Substitutions in a minibinder for a PemK/MazF family toxin

The target is a type II toxin-antitoxin system PemK/MazF family toxin from Pseudoclavibacter.

Target sequence: MSGFWSSSSGGCAEVSLRALRSADTEWTNVPNASTGYAFGEIVWTWVPFGERGGHGKDRPCVVVGSVSDRGDLLMVYLTSRDHDDDVDHLFLGYGSWDRSDRGSWAQVRRLFQVHHTEVRDGGAALDRMQARALRRTLRLSD

Starting binder sequence: SPVIEIKVEVREVRVAINRFAREINEFADKDGGGEELKEIARRLREAAQSFADRVNEILKPYQ

Predicted structure:
Amino acid sequence: MSGFWSSSSGGCAEVSLRALRSADTEWTNVPNASTGYAFGEIVWTWVPFGERGGHGKDRPCVVVGSVSDRGDLLMVYLTSRDHDDDVDHLFLGYGSWDRSDRGSWAQVRRLFQVHHTEVRDGGAALDRMQARALRRTLRLSD
Amino acid sequence: SPVIEIKVEVREVRVAINRFAREINEFADKDGGGEELKEIARRLREAAQSFADRVNEILKPYQ
């Protein structure tokens, strides 16, 4: 068992950012055949704060990749708290994923993995410029 | 997988509806005539979500 899976089968778990560059990871603009998601699509899931206690928060997340042979999504979560002076967060702007029309920041230093059946579809996606900015920050090519 | 293909298609419709609803809200804010338009946009988003949720429930055993 690799260190990608901290404790939960079928749940959201934090993994190394290196997973984005694994040979079995895809992050294209078309829906992945195994997960049904493309880069930049919004999902909702319970995101743990840390490794213990079951503490966490239900958050909108941006899909940033798929692990095709597992049917898993790789994601970064969004927050509406202002992080403009924080190098660990990227301001993405606005979109239909936030019902209060607040600005959103992506936490780009923490990566999460979850099976695609364990998320709720957010009915939203980043626009082209937002997706381009996130790809650049994560050092992914188009 | 036919299940994944259906889920992708339903999601694409929902994304389009939600983007349209946001555009309606933006128009309503500019014109000042907007509470009726905002209510229509809200109901449209809710209907799209309910449809997508129901499809996902029906498909869940086949994943």

All structures and outcomes here are computed predictions, and none has been confirmed by experiment.

Step 1. What does I4Q/R14Y/R22L do to the starting design? Binder I4 rests on target S34. Binder R14 hydrogen-bonds to the target's D121 backbone and touches G123, close to the like-charged R99. Binder R22 lies against target G95 and S96 and forms a salt bridge with D101.

Prediction: Affinity decreases sharply, and the binder cannot be placed reliably. Losing the arginines' polar contacts may contribute, but the three effects cannot be separated.

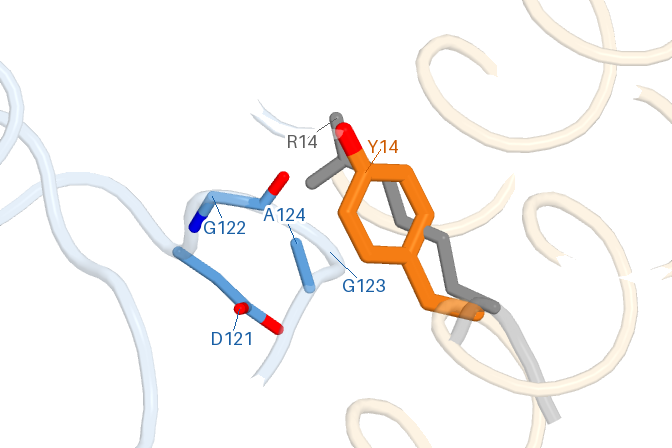
R14Y overlaid on the earlier pose near target D121 and G123, with the old side chain gray, the new one orange and target residues blue. Each close-up shows one of several predicted models, with close polar atoms joined by dashes; a bond that most other predictions lack is treated as absent in the text.

Step 2. What follows from I4Y/R22Y, which puts tyrosines where the binder meets target S34 and target G95, S96 and D101?

Prediction: There is a large decrease in modelled affinity, with no dependable binding position. The rings may fit these target loops poorly, and tyrosine cannot form a salt bridge.

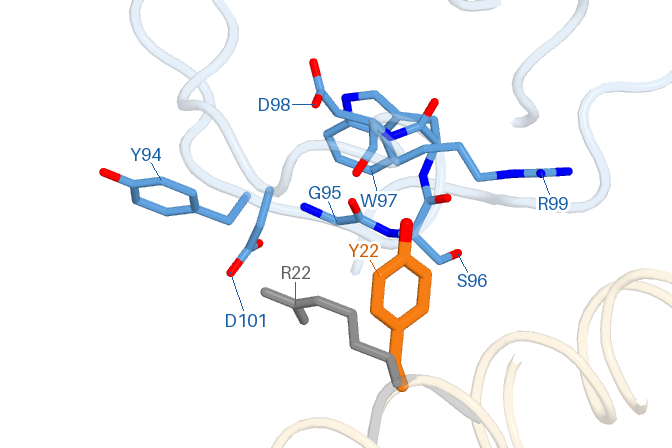
R22Y overlaid on the earlier pose near target G95, S96 and D101.

Step 3. How does N18W/R22Y fare? Binder N18 hydrogen-bonds to the backbone of target G123, while binder R22 pairs with target D101.

Prediction: Expected affinity decreases steeply, and the complex is uncertain. Tryptophan may be too bulky so near the target backbone, though R22Y could also be responsible.

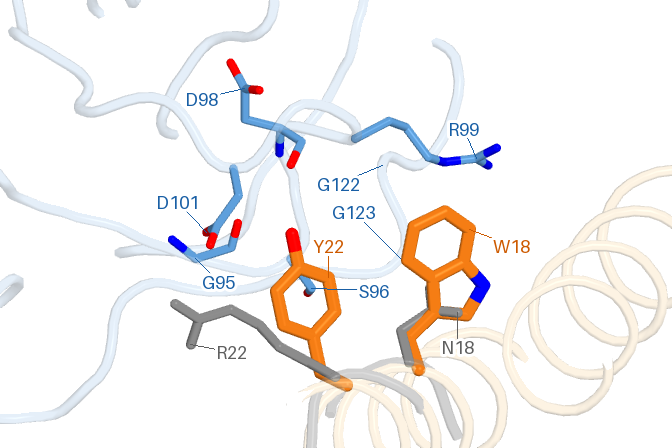
N18W/R22Y overlaid on the earlier pose near target S96, D101 and G123.

Step 4. What about R14H/N18L/R22K? The original residues bond to the target's D121 backbone, G123 backbone and D101 side chain, respectively.

Prediction: Computed affinity decreases greatly, and no clear placement emerges. Lysine keeps the positive charge, but leucine's side chain cannot hydrogen-bond, which is one possible cost.

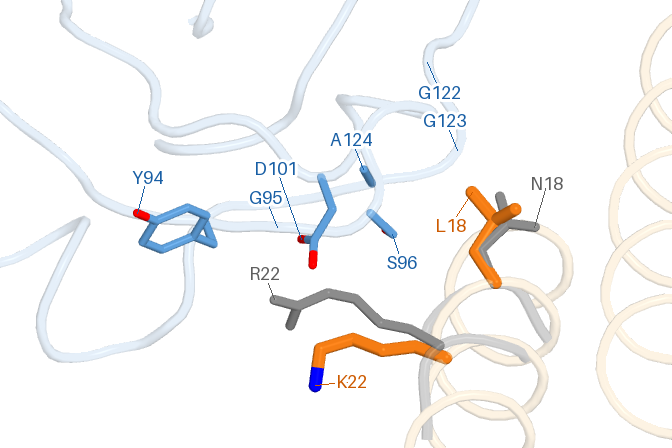
N18L/R22K overlaid on the earlier pose near target S96, D101 and G123.

Step 5. What happens with I4V/Q49M? Binder I4 touches target S34, and Q49, on the binder's second helix, hydrogen-bonds to target R99.

Prediction: A large decrease in predicted affinity leaves no trustworthy structure. A shorter side chain and a missing amide could each matter. The starting sequence remains the working design.

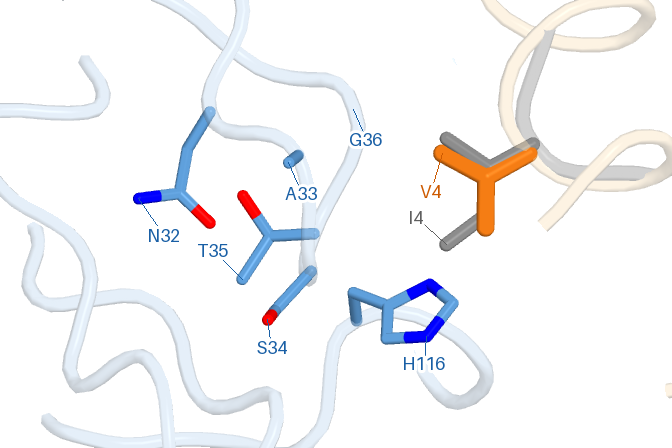
I4V overlaid on the earlier pose near target A33, S34 and T35.

Step 6. What does R14H/Q49R change? Binder R14 contacts target D121 and G123 near the positive target R99, to which binder Q49 hydrogen-bonds.

Prediction: Modelled affinity increases, and this becomes the working design. Binder H14 rests on target G123, while R49 has no lasting partner. Binder K7 and N56 gain hydrogen bonds to target H116 and D121, respectively, and binder K60 meets target T117. Less repulsion between position 14 and target R99 may help, although neither substitution is tested alone.

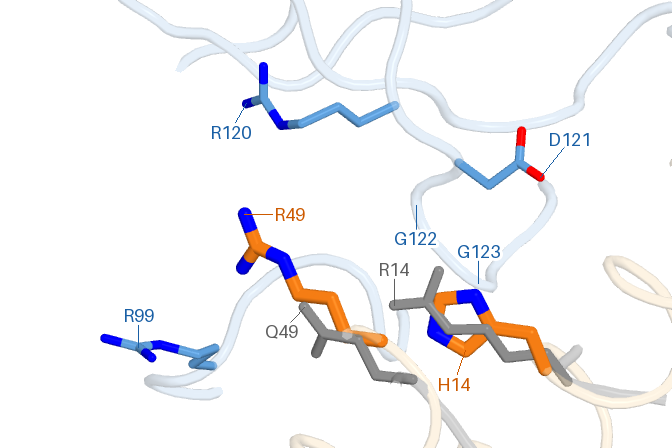
R14H/Q49R near target R99, D121 and G123.

Step 7. How does the binder respond to K7T/V8A/D53S? Its K7 hydrogen-bonds to target H116, its V8 sits against target P31 and G36, and its D53 grazes target R120.

Prediction: Expected affinity decreases sharply, with no reliable bound arrangement. The shorter side chains at 7 and 8 may no longer reach their partners.

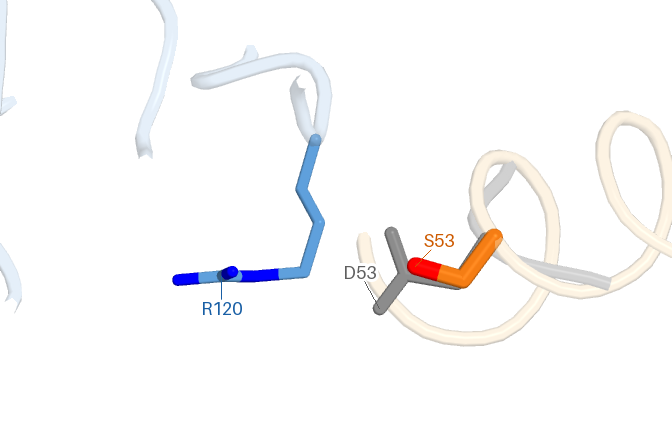
D53S overlaid on the earlier pose near target R120.

Step 8. What comes of V15R/R22D? On the first helix, binder V15 lies against target G123 and A124, while binder R22 now only brushes target G95 and S96.

Prediction: Computed affinity increases, and both substitutions are carried forward. Binder R15 keeps valine's contacts and adds a salt bridge to target E41, a plausible source of the gain. Binder D22 scarcely reaches target S96. Binder R11 gives up its packing against target E41 and its salt bridge to target D121.

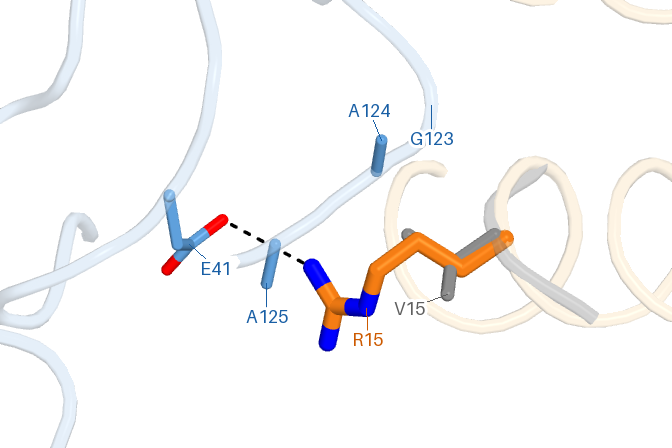
V15R near target E41, G123 and A124.

Step 9. What is the effect of R11D/R45Y/K60N? Binder R11 hydrogen-bonds to the target's G36 backbone, touches Y37 and D121, and forms a salt bridge with E41. Binder R45 leans on target R99, and binder K60 touches target T117 and pairs with E118.

Prediction: Modelled affinity decreases greatly, and the binder sits differently. Its D11 and N60 lack stable contacts, while its Y45 meets target W46, F49 and K57. An acid at position 11 would probably be repelled by target E41 and D121 at the former site.

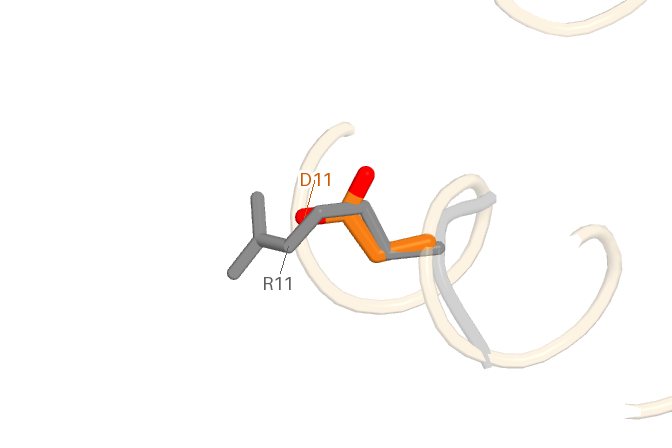
R11D, with the earlier binder overlaid on the variant's pose.

Step 10. Where does K7F/R15M lead? Binder K7 hydrogen-bonds to target H116, and binder R15 pairs with target E41 while touching G123 and A124.

Prediction: The result is a steep decrease in expected affinity and an uncertain placement. Neither hydrophobic replacement can reproduce those polar bonds, which may explain the loss.

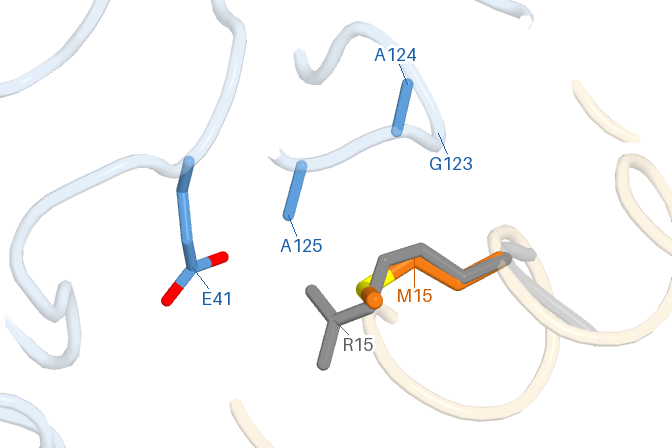
R15M overlaid on the earlier pose near target E41, G123 and A124.

Step 11. What does E9R/D31I/R49Q do, given that none of these binder residues has a consistent target contact?

Prediction: Computed affinity increases, and all three substitutions enter the working design. The restored binder Q49 now hydrogen-bonds to the backbone of target D121, while binder K7 loses its bond to target H116. Neutral glutamine may suit the surroundings of target R99 better than arginine. Binder R9 and I31 have no regular partners, so contacts cannot explain any part they play.

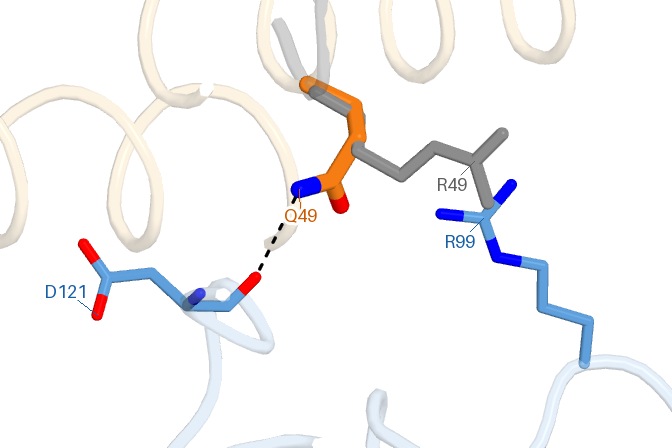
R49Q near target R99 and D121.

Step 12. How does Q49K/N56R/K60R compare? Binder Q49 and N56 both hydrogen-bond to target D121, and binder K60 contacts target T117 and E118.

Prediction: Modelled affinity decreases. Binder K49 finds no steady partner, and binder R56 lies against target R120. Binder R60 keeps the salt bridge to target E118 and bonds to the T117 backbone, and binder K7 regains target H116. Losing both hydrogen bonds to target D121 probably outweighs these gains.

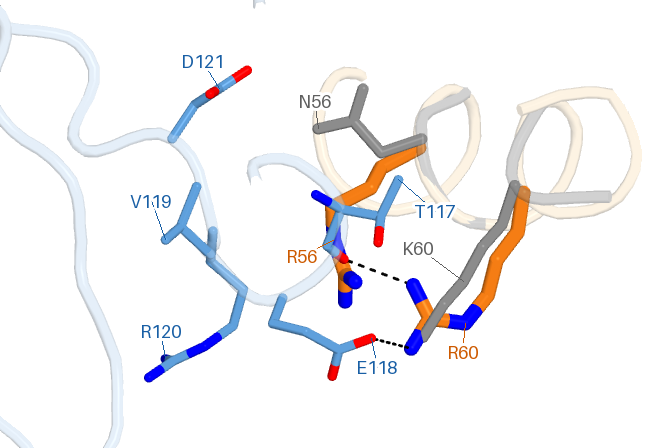
N56R/K60R near target T117, E118, R120 and D121.

Step 13. What about I4V/R15F? Binder I4 skims the target's N32 to G36 loop and H116, while binder R15 pairs with target E41.

Prediction: Expected affinity decreases, although binder K7 and Q63 gain contacts with target H116. Binder V4 still skims the loop, and binder F15 covers target G123 and A124. The missing salt bridge is the likelier cause.

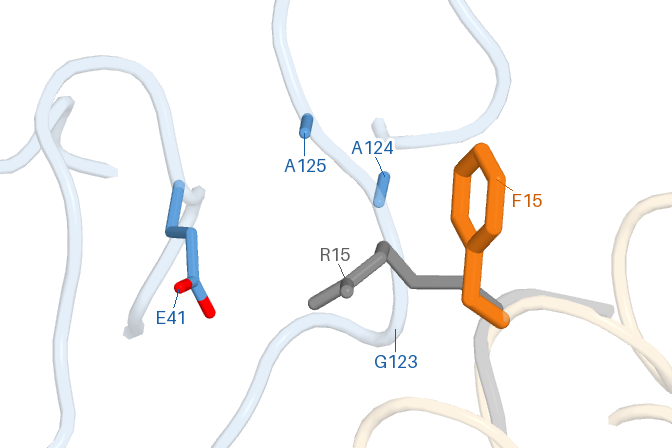
R15F near target E41, G123 and A124.

Step 14. What follows from R11N/H14T? Binder R11 engages target G36, Y37, E41 and D121, and binder H14 rests on target G123.

Prediction: Computed affinity decreases sharply. Binder T14 still touches target G123, but binder N11 retains only target D121. Binder N56 loses its hydrogen bond, while binder K7 picks up target Y37 and H116. Asparagine probably lacks the reach and charge to replace arginine.

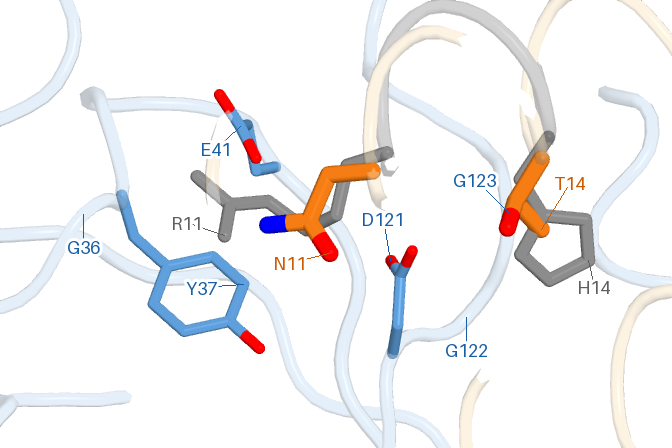
R11N/H14T near target G36, Y37, E41, D121 and G123.

Step 15. How does R15V/N18Q fare? Binder R15 forms a salt bridge with target E41, and binder N18 bonds to the backbone of target G123.

Prediction: There is a decrease in modelled affinity. Both new residues touch target G123, but both polar bonds disappear. Added contacts from binder R11 to target E41, and from binder K7 and Q63 to target H116, apparently do not compensate.

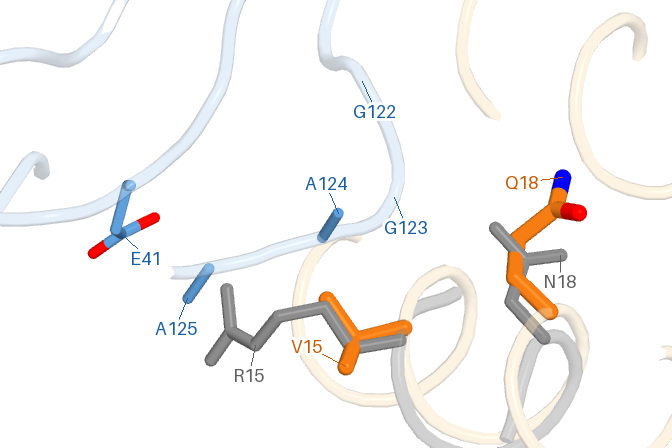
R15V/N18Q near target E41, G123 and A124.

Step 16. What happens with K7S/H14Q? Binder K7 only grazes target H116 in the working design, and binder H14 lies on target G123.

Prediction: Expected affinity decreases greatly, and the binder has no dependable position. The modest contacts involved do not explain so large a loss.

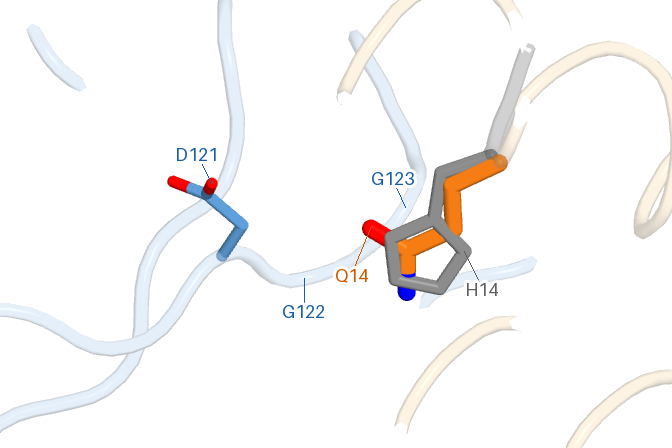
H14Q overlaid on the earlier pose near target D121, G122 and G123.

Step 17. What does R11Q/N56E bring? Binder R11 spans target G36, Y37, E41 and D121, and binder N56 hydrogen-bonds to that same D121.

Prediction: Computed affinity decreases steeply as the binder shifts. Neither new residue holds a contact, and binder K60 loses target T117 and E118. Removing a positive charge and adding a negative one likely suits this acidic patch poorly.

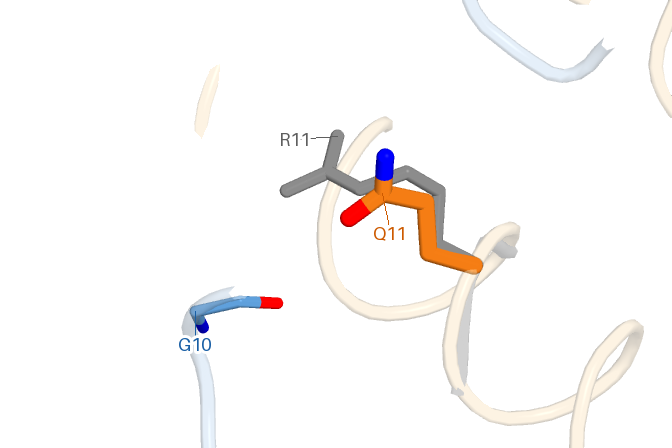
R11Q near target G10, with the earlier binder overlaid on the variant's pose.

Step 18. What is the effect of H14N/R15Y? Both original binder residues touch target G123, and R15 also meets target A124 and pairs with E41.

Prediction: Modelled affinity shows a large decrease. Binder Y15 keeps the packing but offers target E41 only a hydrogen bond, and binder N14 hardly reaches target G123. Those changes seem to outweigh new contacts from binder K7 to target H116 and from binder R11 to target E41 and D121.

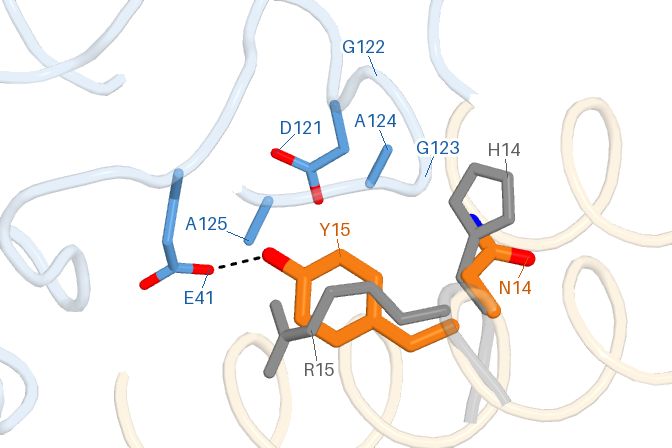
H14N/R15Y near target E41, G123 and A124.

Step 19. How does K60Q/Q63F compare? Both original binder residues rest on target T117, and K60 forms a salt bridge with target E118.

Prediction: Expected affinity decreases. Binder Q60 bonds to the backbone of target T117, binder F63 lies against target H116 and T117, and binder K7 gains hydrogen bonds to target H116. The lost charge pair is a likely reason.

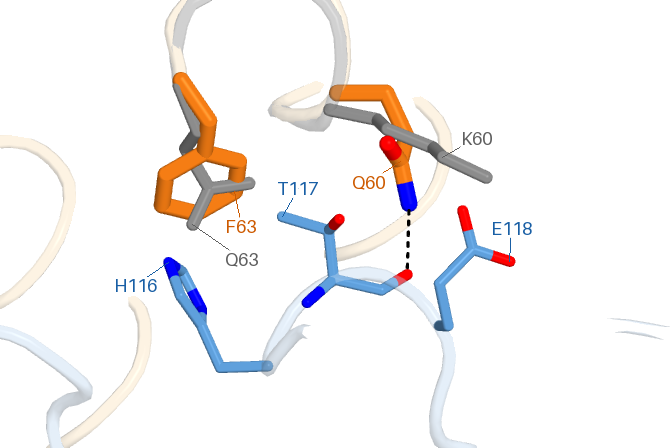
K60Q/Q63F near target H116, T117 and E118.

The best design overall is the working design from step 11, with far higher predicted affinity than the start. It carries E9R/R14H/V15R/R22D/D31I, with position 49 back at glutamine.

Final binder sequence: SPVIEIKVRVREVHRAINRFADEINEFADKIGGGEELKEIARRLREAAQSFADRVNEILKPYQ

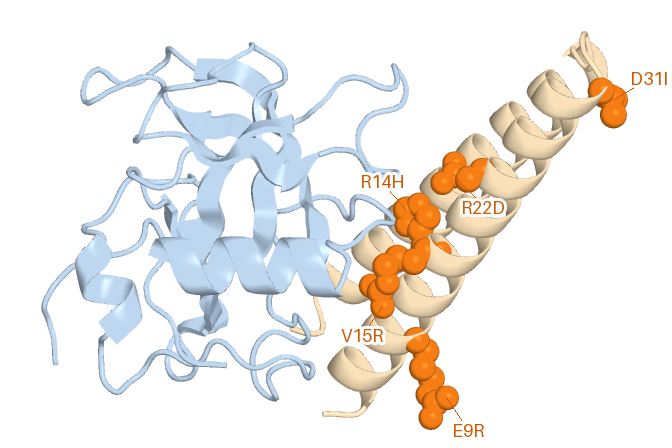
The final complex, with the target pale blue, the binder pale orange and side chains that differ from the start as orange spheres.

On the binder's first helix, the predictions favor long, positive side chains at 11 and 15, where two arginines pair with target E41 while lying against neighboring loops. They favor histidine at 14 against target G123, and asparagine at 18 to bond with that glycine's backbone. Binder V8 supplies a small hydrophobic contact with target P31 and G36, and binder D22 hydrogen-bonds to target S96 in the final model.

On the second helix, they favor neutral amides at 49 and 56 for hydrogen bonds to target D121, and a positive residue at 60 for target E118. Binder R45 and Q63 add packing against target R99 and T117.

The predictions disfavor acidic or shorter neutral residues at binder position 11, uncharged residues at 15 or 60, larger or hydrophobic replacements at 18, and positive charges at 49 and 56. Because every step changes several residues together, each of these preferences remains an inference.